Target: DUF218 domain-containing protein, from bacteria.

Target sequence: MLDEKPEPSDAVVVLYTGVEYYPRLMEAASLYVKGSVGKAVINGNRKNDALRWIETQGFKRCCPWYEDKFRILGVLGVPREDIVHIGAEDAYDTVSEAQIVGDALIRKGYRTIILTTSKFHTRRAAFIWKNMYKDRLSVQIVPARTDPYDPAGWWKHGRQIRWVLAEYGAWVYYWWKHMLGSS

Starting minibinder sequence: NDEDDKELEKLFKKLNKHLDEFEELAASGSSKKAMYKAFMKFMKAFIELLKFLANNDDDDDDDDPEVKEEVQKEINMFQKFFEYFKKEIKAQ

The predicted pose of the binder on its target:
Amino acid sequence: MLDEKPEPSDAVVVLYTGVEYYPRLMEAASLYVKGSVGKAVINGNRKNDALRWIETQGFKRCCPWYEDKFRILGVLGVPREDIVHIGAEDAYDTVSEAQIVGDALIRKGYRTIILTTSKFHTRRAAFIWKNMYKDRLSVQIVPARTDPYDPAGWWKHGRQIRWVLAEYGAWVYYWWKHMLGSS
Amino acid sequence: NDEDDKELEKLFKKLNKHLDEFEELAASGSSKKAMYKAFMKFMKAFIELLKFLANNDDDDDDDDPEVKEEVQKEINMFQKFFEYFKKEIKAQ
Repeated sequence: MLDEKPEPSDAVVVLYTGVEYYPRLMEAASLYVKGSVGKAVINGNRKNDALRWIETQGFKRCCPWYEDKFRILGVLGVPREDIVHIGAEDAYDTVSEAQIVGDALIRKGYRTIILTTSKFHTRRAAFIWKNMYKDRLSVQIVPARTDPYDPAGWWKHGRQIRWVLAEYGAWVYYWWKHMLGSS
Repeated sequence: NDEDDKELEKLFKKLNKHLDEFEELAASGSSKKAMYKAFMKFMKAFIELLKFLANNDDDDDDDDPEVKEEVQKEINMFQKFFEYFKKEIKAQ
């Protein structure tokens, strides 16, 4: 787990990929209310193939499928004008999320960002984003503090064992695909 | 138990130390041979963690049989990857 204790920044970015998204929204709102950031950035939920099929059967959505994220942040003290949505329907992993969202942030004029994500994912997310953007974005990271990951006992919970193993497996994949695989 | 917990912490620290080495090598623009070698050390340490988890959790979780089976599948998969990459390094 990586906690960089960041300097004040233009925005906090809630990372979407993985599980346990509500703690990440809580952390983003905390940073905003403390005055550490001026904006909270969310990306849209990935619209999966099942939902696309249900819509072809006549299901009509009353609101954008990410609307609950706006409402939750509002309840937690982030006014709607300070919430930025970046569409990332094609993001399927941390690399694609970083590419889509980070490029959009640069186009919107952001220079300094704080990422928030699950405790066990902070290190890999930070490396991917910092390696991708280097001097183009100043990237810092904090864990979502209410994230349920238990660093002192995760191996006693089958659910958390799956999180840890998936994270290290994703490191093997990233090392192979993005650092070694162009040879 | 407390001895198993300490061994697990040691394995976890070892894995994270190998990630430290990876990040240093990536930052310094190290050779692909050095990156492959560090990758193999990381994979070996991860396989050690998987084996420890497969052998030591009989009592603690509602999903123990499924998790143990999943861990064994991952051991088999990463052992195959390890042997593949060992050949790749030797071929260079």

All structures and binding outcomes described here are computed predictions, not measurements.

## Design 1: Y36H, F42L, E66S

In the starting binder, helix 2 holds Y36 against target L180 and F42 among target Y168, W171, V172 and W175, while E66 in helix 4 grazes target R162. In the presence of Y36H, F42L and E66S, predicted binding appears diminished, so the starting design remains the incumbent.

S66 hydrogen-bonds to target R162, but H36 only brushes target M179 and L42 has no lasting contact with the target. Lost aromatic packing is a plausible cause, though the substitutions cannot be separated here.

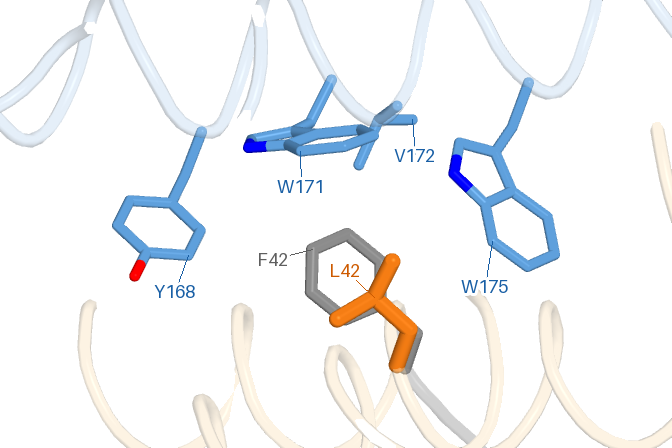
F42L with target Y168, W171, V172 and W175, showing the old side chain in gray, the new one in orange and target residues in blue. These views use one predicted model apiece and draw its polar contacts as dashes; the description keeps to bonds found in a majority of the models.

## Design 2: F42L

F42L now comes alone, replacing the ring that sits among target Y168, W171, V172 and W175. The thing to know about F42L is that it greatly weakens the predicted interaction. The incumbent stays.

L42 again fails to engage the target, and binder F22 loses target W171 and M179. Leucine is hydrophobic, but probably too short to fill this aromatic patch as phenylalanine does.

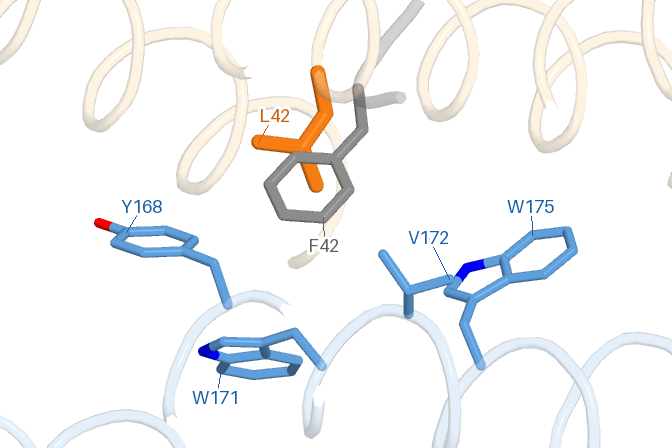
F42L beside target Y168, W171, V172 and W175.

## Design 3: K32A

Binder K32, in helix 2, lies just within reach of target L180 and S183. Versus the incumbent, the K32A variant is predicted to be the weaker binder, and it is dropped.

A32 makes no persistent contact, while binder A38 and L49 lose target W175 and Y168, respectively. A long, positively charged side chain may help seat this helix, but lysine's faint contacts hardly explain the loss.

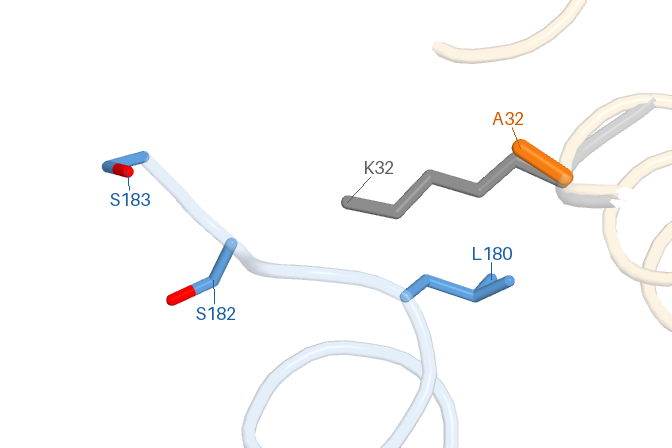
K32A near target L180, S182 and S183.

## Design 4: D5H, Y36S, F39M

Binder D5, in helix 1, rests against target W155 and hydrogen-bonds to it. In helix 2, Y36 touches target L180, and F39 touches target V172, W175 and L180. With D5H, Y36S and F39M present, computed binding appears unaffected, and the incumbent is retained.

H5 stays against W155 without the hydrogen bond, M39 keeps V172 and W175, and S36 gains packing and a hydrogen bond with W175. Gains and losses may cancel, so no single substitution is shown to be harmless.

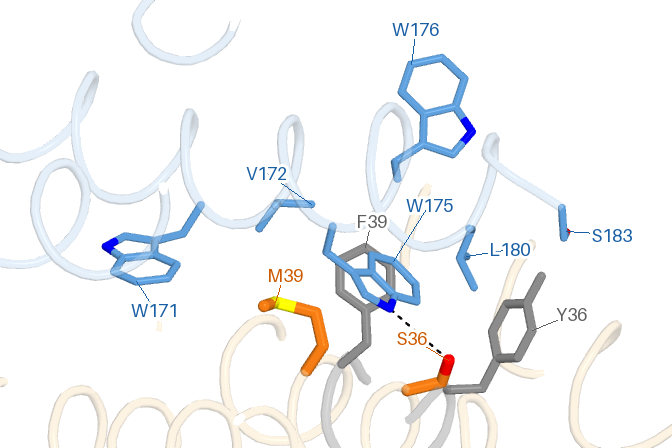
F39M and Y36S with target W171, V172, W175, W176, L180 and S183.

## Design 5: L8F, L15Y, E66F

In binder helix 1, L8 lies against target W154 and W155, and L15 against target Y168. Binder E66 skims target R162. The modelled interaction is much weaker with L8F, L15Y and E66F, and none is kept.

The new rings meet the same partners, but binder D5 loses target W155 and binder F12 loses target Y168. The extra bulk may displace this end of helix 1, though no one substitution can be blamed.

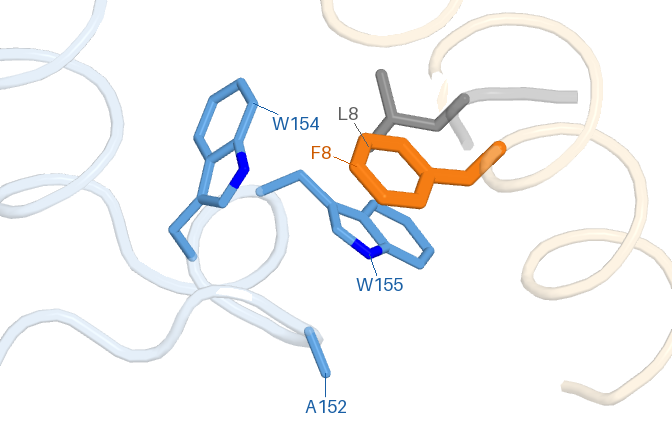
L8F next to target A152, W154 and W155.

## Design 6: A26L

Binder A26, in helix 1, offers only a methyl group to target F127. Compared with the incumbent, the A26L variant is predicted to bind more strongly, and it becomes the new incumbent.

L26 keeps F127 and also reaches target H178, probably filling space that alanine leaves empty. Helix 2 adjusts too: binder M35 gains target W175, and binder Y36 and F39 exchange target L180 for M179.

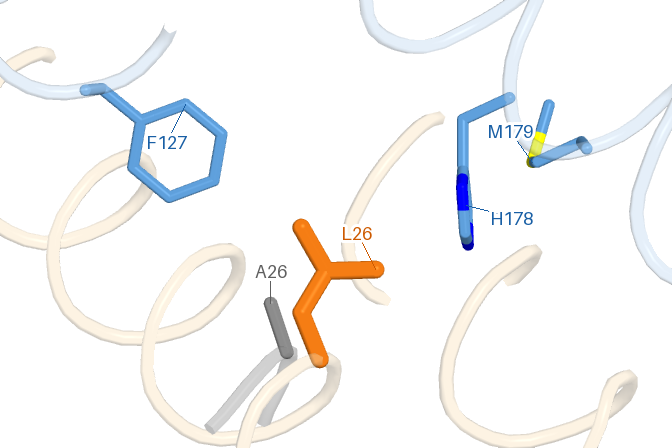
A26L among target F127, H178 and M179.

## Design 7: F39M

Binder F39 now nestles against target V172, W175, W176 and M179. In the presence of F39M, predicted binding appears sharply diminished. The A26L design remains the incumbent.

M39 lets go of V172, and nearby binder M35 loses W175. A flexible methionine likely covers this hydrophobic surface less well than a flat ring. In design 4, the accompanying substitutions or the different background may have masked that cost.

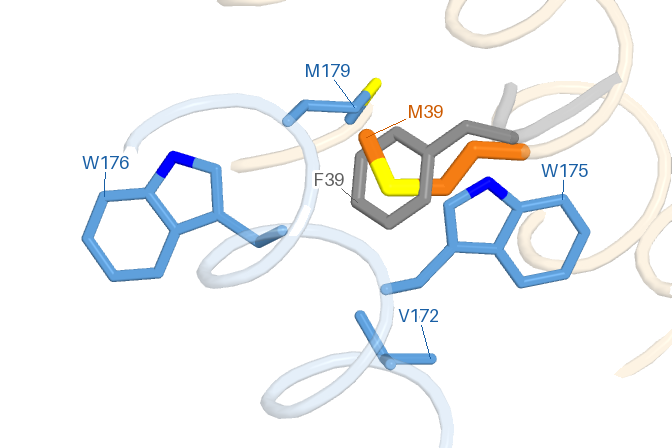
F39M with target V172, W175, W176 and M179.

## Design 8: E23I, F39Q, D64G

Binder E23, in helix 1, forms a salt bridge with target R123 and leans on target F127. F39 occupies the hydrophobic patch around target W175, and binder loop residue D64 pairs with target R162. Together, E23I, F39Q and D64G are predicted to weaken the interaction greatly, so the incumbent stands.

I23 touches F127 and target W171 but cannot form a salt bridge, G64 loses contact, and Q39 retains only W175. Removing charge pairs and putting an amide on a nonpolar surface could both contribute.

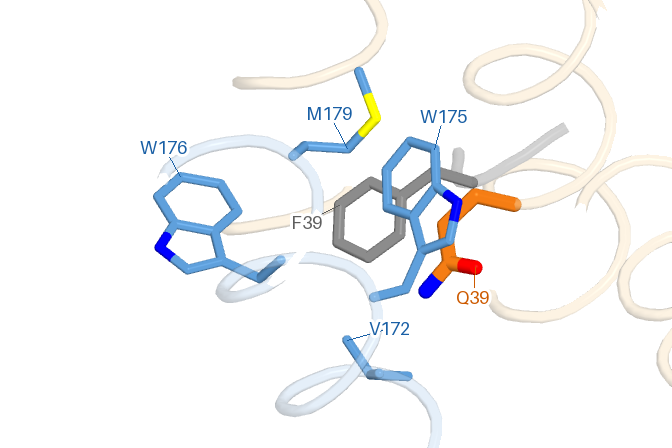
F39Q beside target V172, W175, W176 and M179.

## Design 9: E23N, L50K, D63N

Binder E23 contacts target R123 and F127, L50 in helix 2 rests on target L165, and loop residue D63 grazes target G158. Versus the incumbent, the E23N, L50K and D63N variant is expected to be the weaker binder, and it is set aside.

The binder shifts on the target. N23 touches target F127 and W171 and hydrogen-bonds to target W175, but the salt bridge is gone. K50 only skims L165, and N63 is out of contact. The new hydrogen bond presumably cannot offset the combined losses.

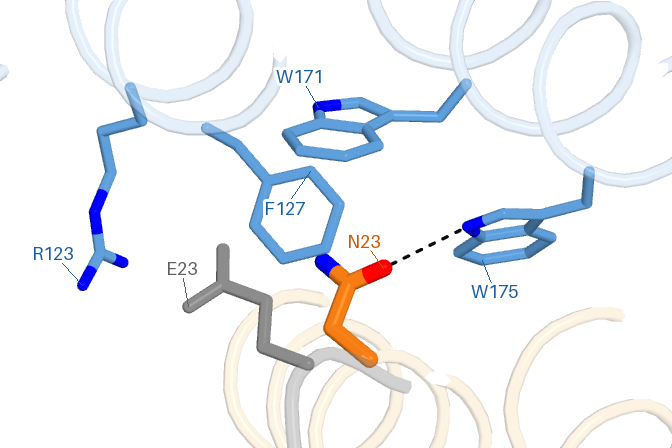
E23N with target R123, F127, W171 and W175.

## Design 10: F12H, L26Y, V67L

In binder helix 1, F12 sits against target W154, V164 and Y168, and L26 against target F127 and H178. V67 in helix 4 meets target G158 and I161. With F12H, L26Y and V67L, predicted binding appears enhanced. This design becomes the incumbent, carrying all three forward.

H12 gives up V164 but keeps both aromatic partners and hydrogen-bonds to Y168. Y26 extends to target N131, L67 lies against I161 and target R162, and binder N16 gains a hydrogen bond to target R123. Rings with polar groups plausibly suit these partly polar surroundings, but the credit belongs to the set.

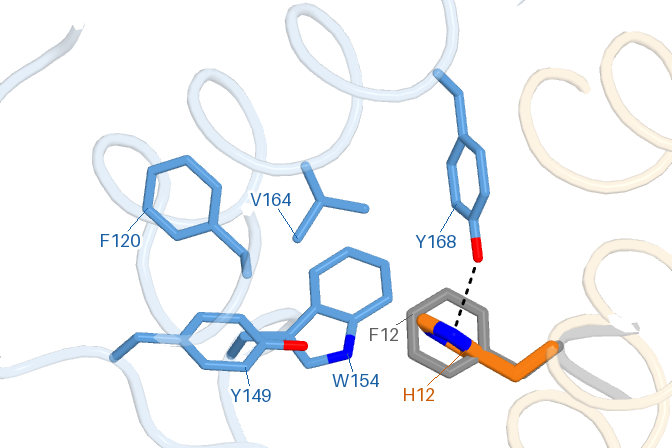
F12H among target F120, Y149, W154, V164 and Y168.

## Design 11: K32R

Binder K32 now lies against target S183. The thing to know about K32R is that it leaves the modelled interaction about where it is. The incumbent keeps its lysine.

R32 hydrogen-bonds to the backbone of target M179 instead. Set beside K32A, this suggests that either long, basic side chain serves at this edge of the interface.

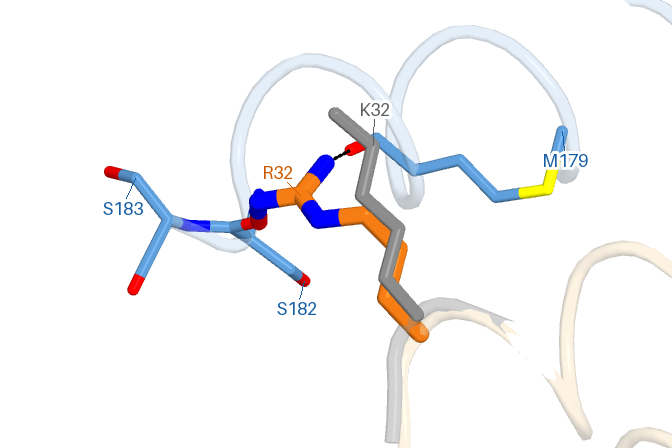
K32R near target M179, S182 and S183.

## Design 12: E23D

E23D shortens the binder side chain that pairs with target R123 and touches target F127. Versus the incumbent, this variant is predicted to be a far weaker binder, and it is not kept.

D23 preserves both contacts, yet binder N16 loses a hydrogen bond to R123 and binder F22 loses target W171 and Y174. Holding the salt bridge with a shorter side chain may pull its neighbours out of place. With designs 8 and 9, this suggests that glutamate's reach matters along with its charge.

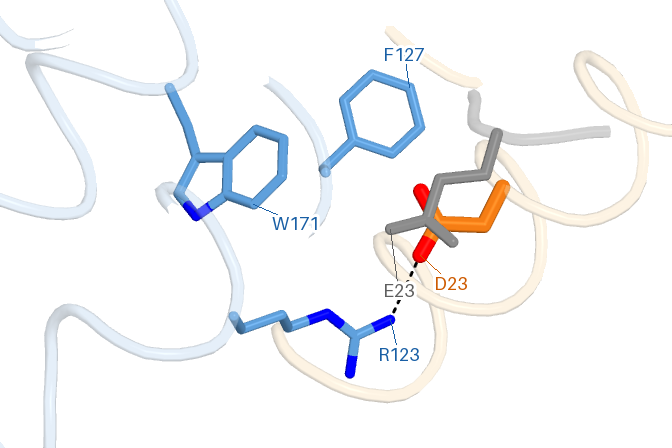
E23D with target R123, F127 and W171.

## Design 13: N16S

Binder N16, in helix 1, makes backbone and side-chain hydrogen bonds with target R123. In the presence of N16S, computed binding appears unaffected, and the incumbent is unchanged.

S16 reproduces both kinds of bond, so a small hydroxyl group seems able to stand in for the amide.

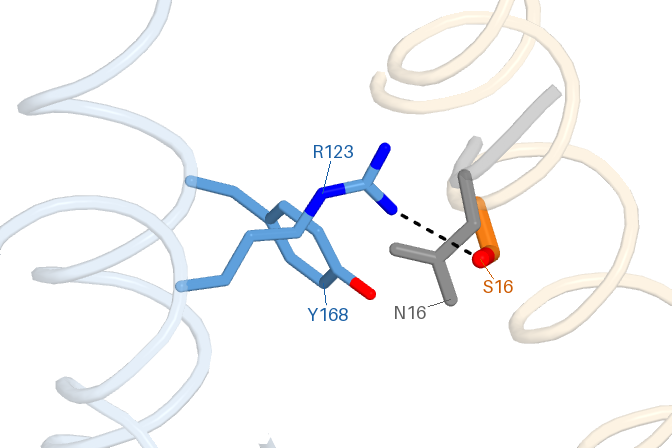
N16S beside target R123 and Y168.

## Design 14: N16S, F39M, V71T

Binder N16 hydrogen-bonds to target R123, F39 contacts target V172, W175, W176 and M179, and V71 in helix 4 brushes target L165. Combining N16S, F39M and V71T weakens the predicted interaction, so the incumbent stays.

S16 still bonds to R123, though the backbone hydrogen bond is lost, and T71 stays marginal. M39 loses V172 and W176, while binder F22 loses target W171, Y174 and H178. Given designs 7 and 13, F39M is the likeliest cause, although V71T is untested alone.

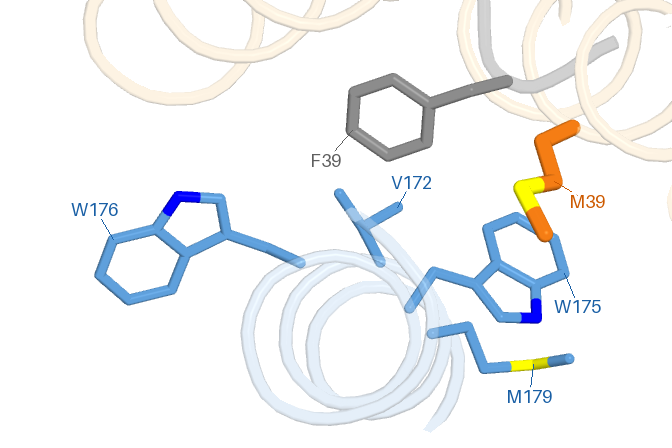
F39M against target V172, W175, W176 and M179.

## Design 15: E70Y

Binder E70, in helix 4, forms a salt bridge with target R162. Next to the incumbent, the E70Y variant is predicted to be an equally good binder, and it is not adopted.

Y70 lies against R162 and target L165, while binder L67 loses R162. Packing by the ring may make up for the missing charge pair.

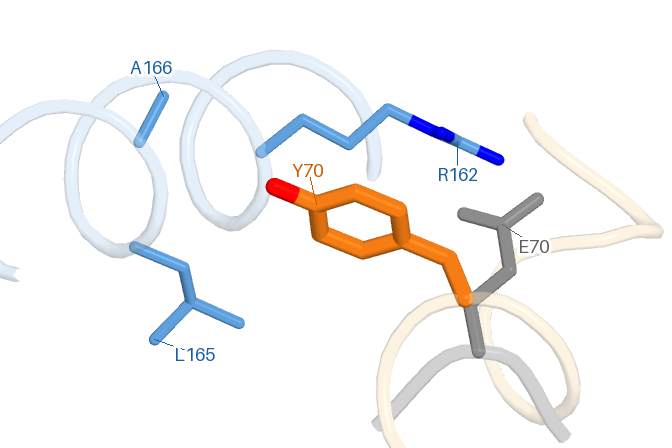
E70Y with target R162, L165 and A166.

## Design 16: L19I, M35F, V71E

Binder L19, in helix 1, touches target R123 and W171. M35 in helix 2 touches target W175 and M179, and V71 skims target L165. With L19I, M35F and V71E, predicted binding appears greatly diminished, and the incumbent holds.

I19 adds target Y168, and F35 rests against target H178 and M179, with a backbone hydrogen bond to W175. E71 makes no lasting contact, and binder D64 and L67 lose target R162 and I161, respectively. A charge near the hydrophobic L165 may unsettle this region, but the cause is not isolated.

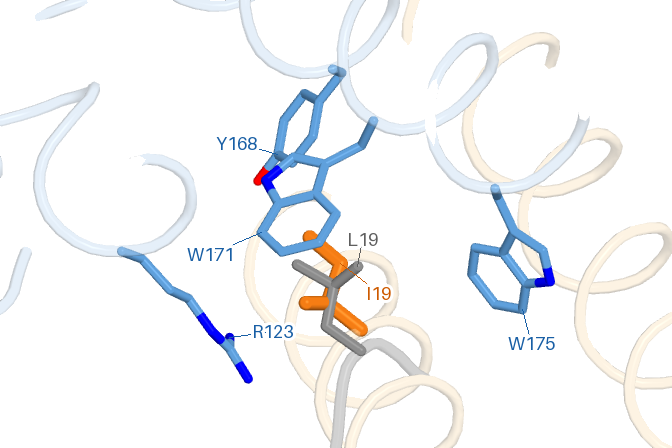
L19I among target R123, Y168, W171 and W175.

## The final design

Design 10 is the best overall: NDEDDKELEKLHKKLNKHLDEFEELYASGSSKKAMYKAFMKFMKAFIELLKFLANNDDDDDDDDPELKEEVQKEINMFQKFFEYFKKEIKAQ

It differs from the start by F12H, A26Y (by way of leucine) and V67L. Its predicted binding is far stronger than the starting design's, and its interface is modelled with confidence.

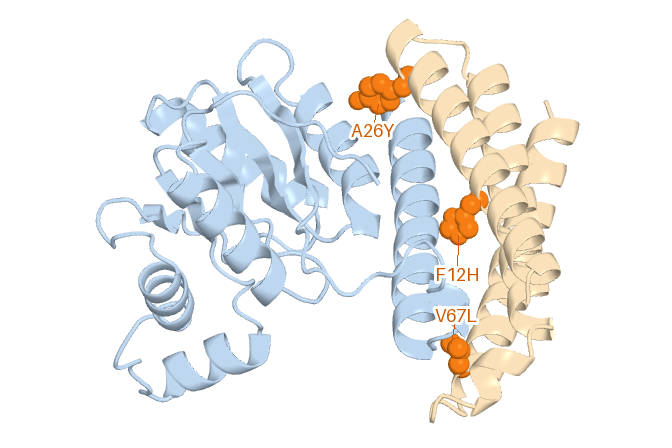
The whole final complex, with the target in pale blue, the binder in pale orange and side chains that differ from the start as orange spheres.

## What this target wants

The predictions favor aromatic packing against the target helix bearing Y168, W171, V172, W175 and W176. Phenylalanine is preferred at binder positions 39 and 42. Binder F22 and F46 also line this surface, though neither is varied, and weaker predicted binders often lose F22's contact with target W171.

Around target R123, the predictions favor glutamate at binder position 23 and accept asparagine or serine at 16. Position 26 benefits from a larger side chain that spans target F127 and H178: leucine helps alone, and tyrosine helps as part of a set with binder H12 and L67. At the edges, binder position 32 takes lysine or arginine, and position 70 takes glutamate or tyrosine against target R162.

The clearest binder substitutions to avoid are F42L, F39M, E23D and K32A. Bulkier rings at binder positions 8 and 15, and charges at 50 or 71 near target L165, are also suspect, though only on evidence from combined substitutions.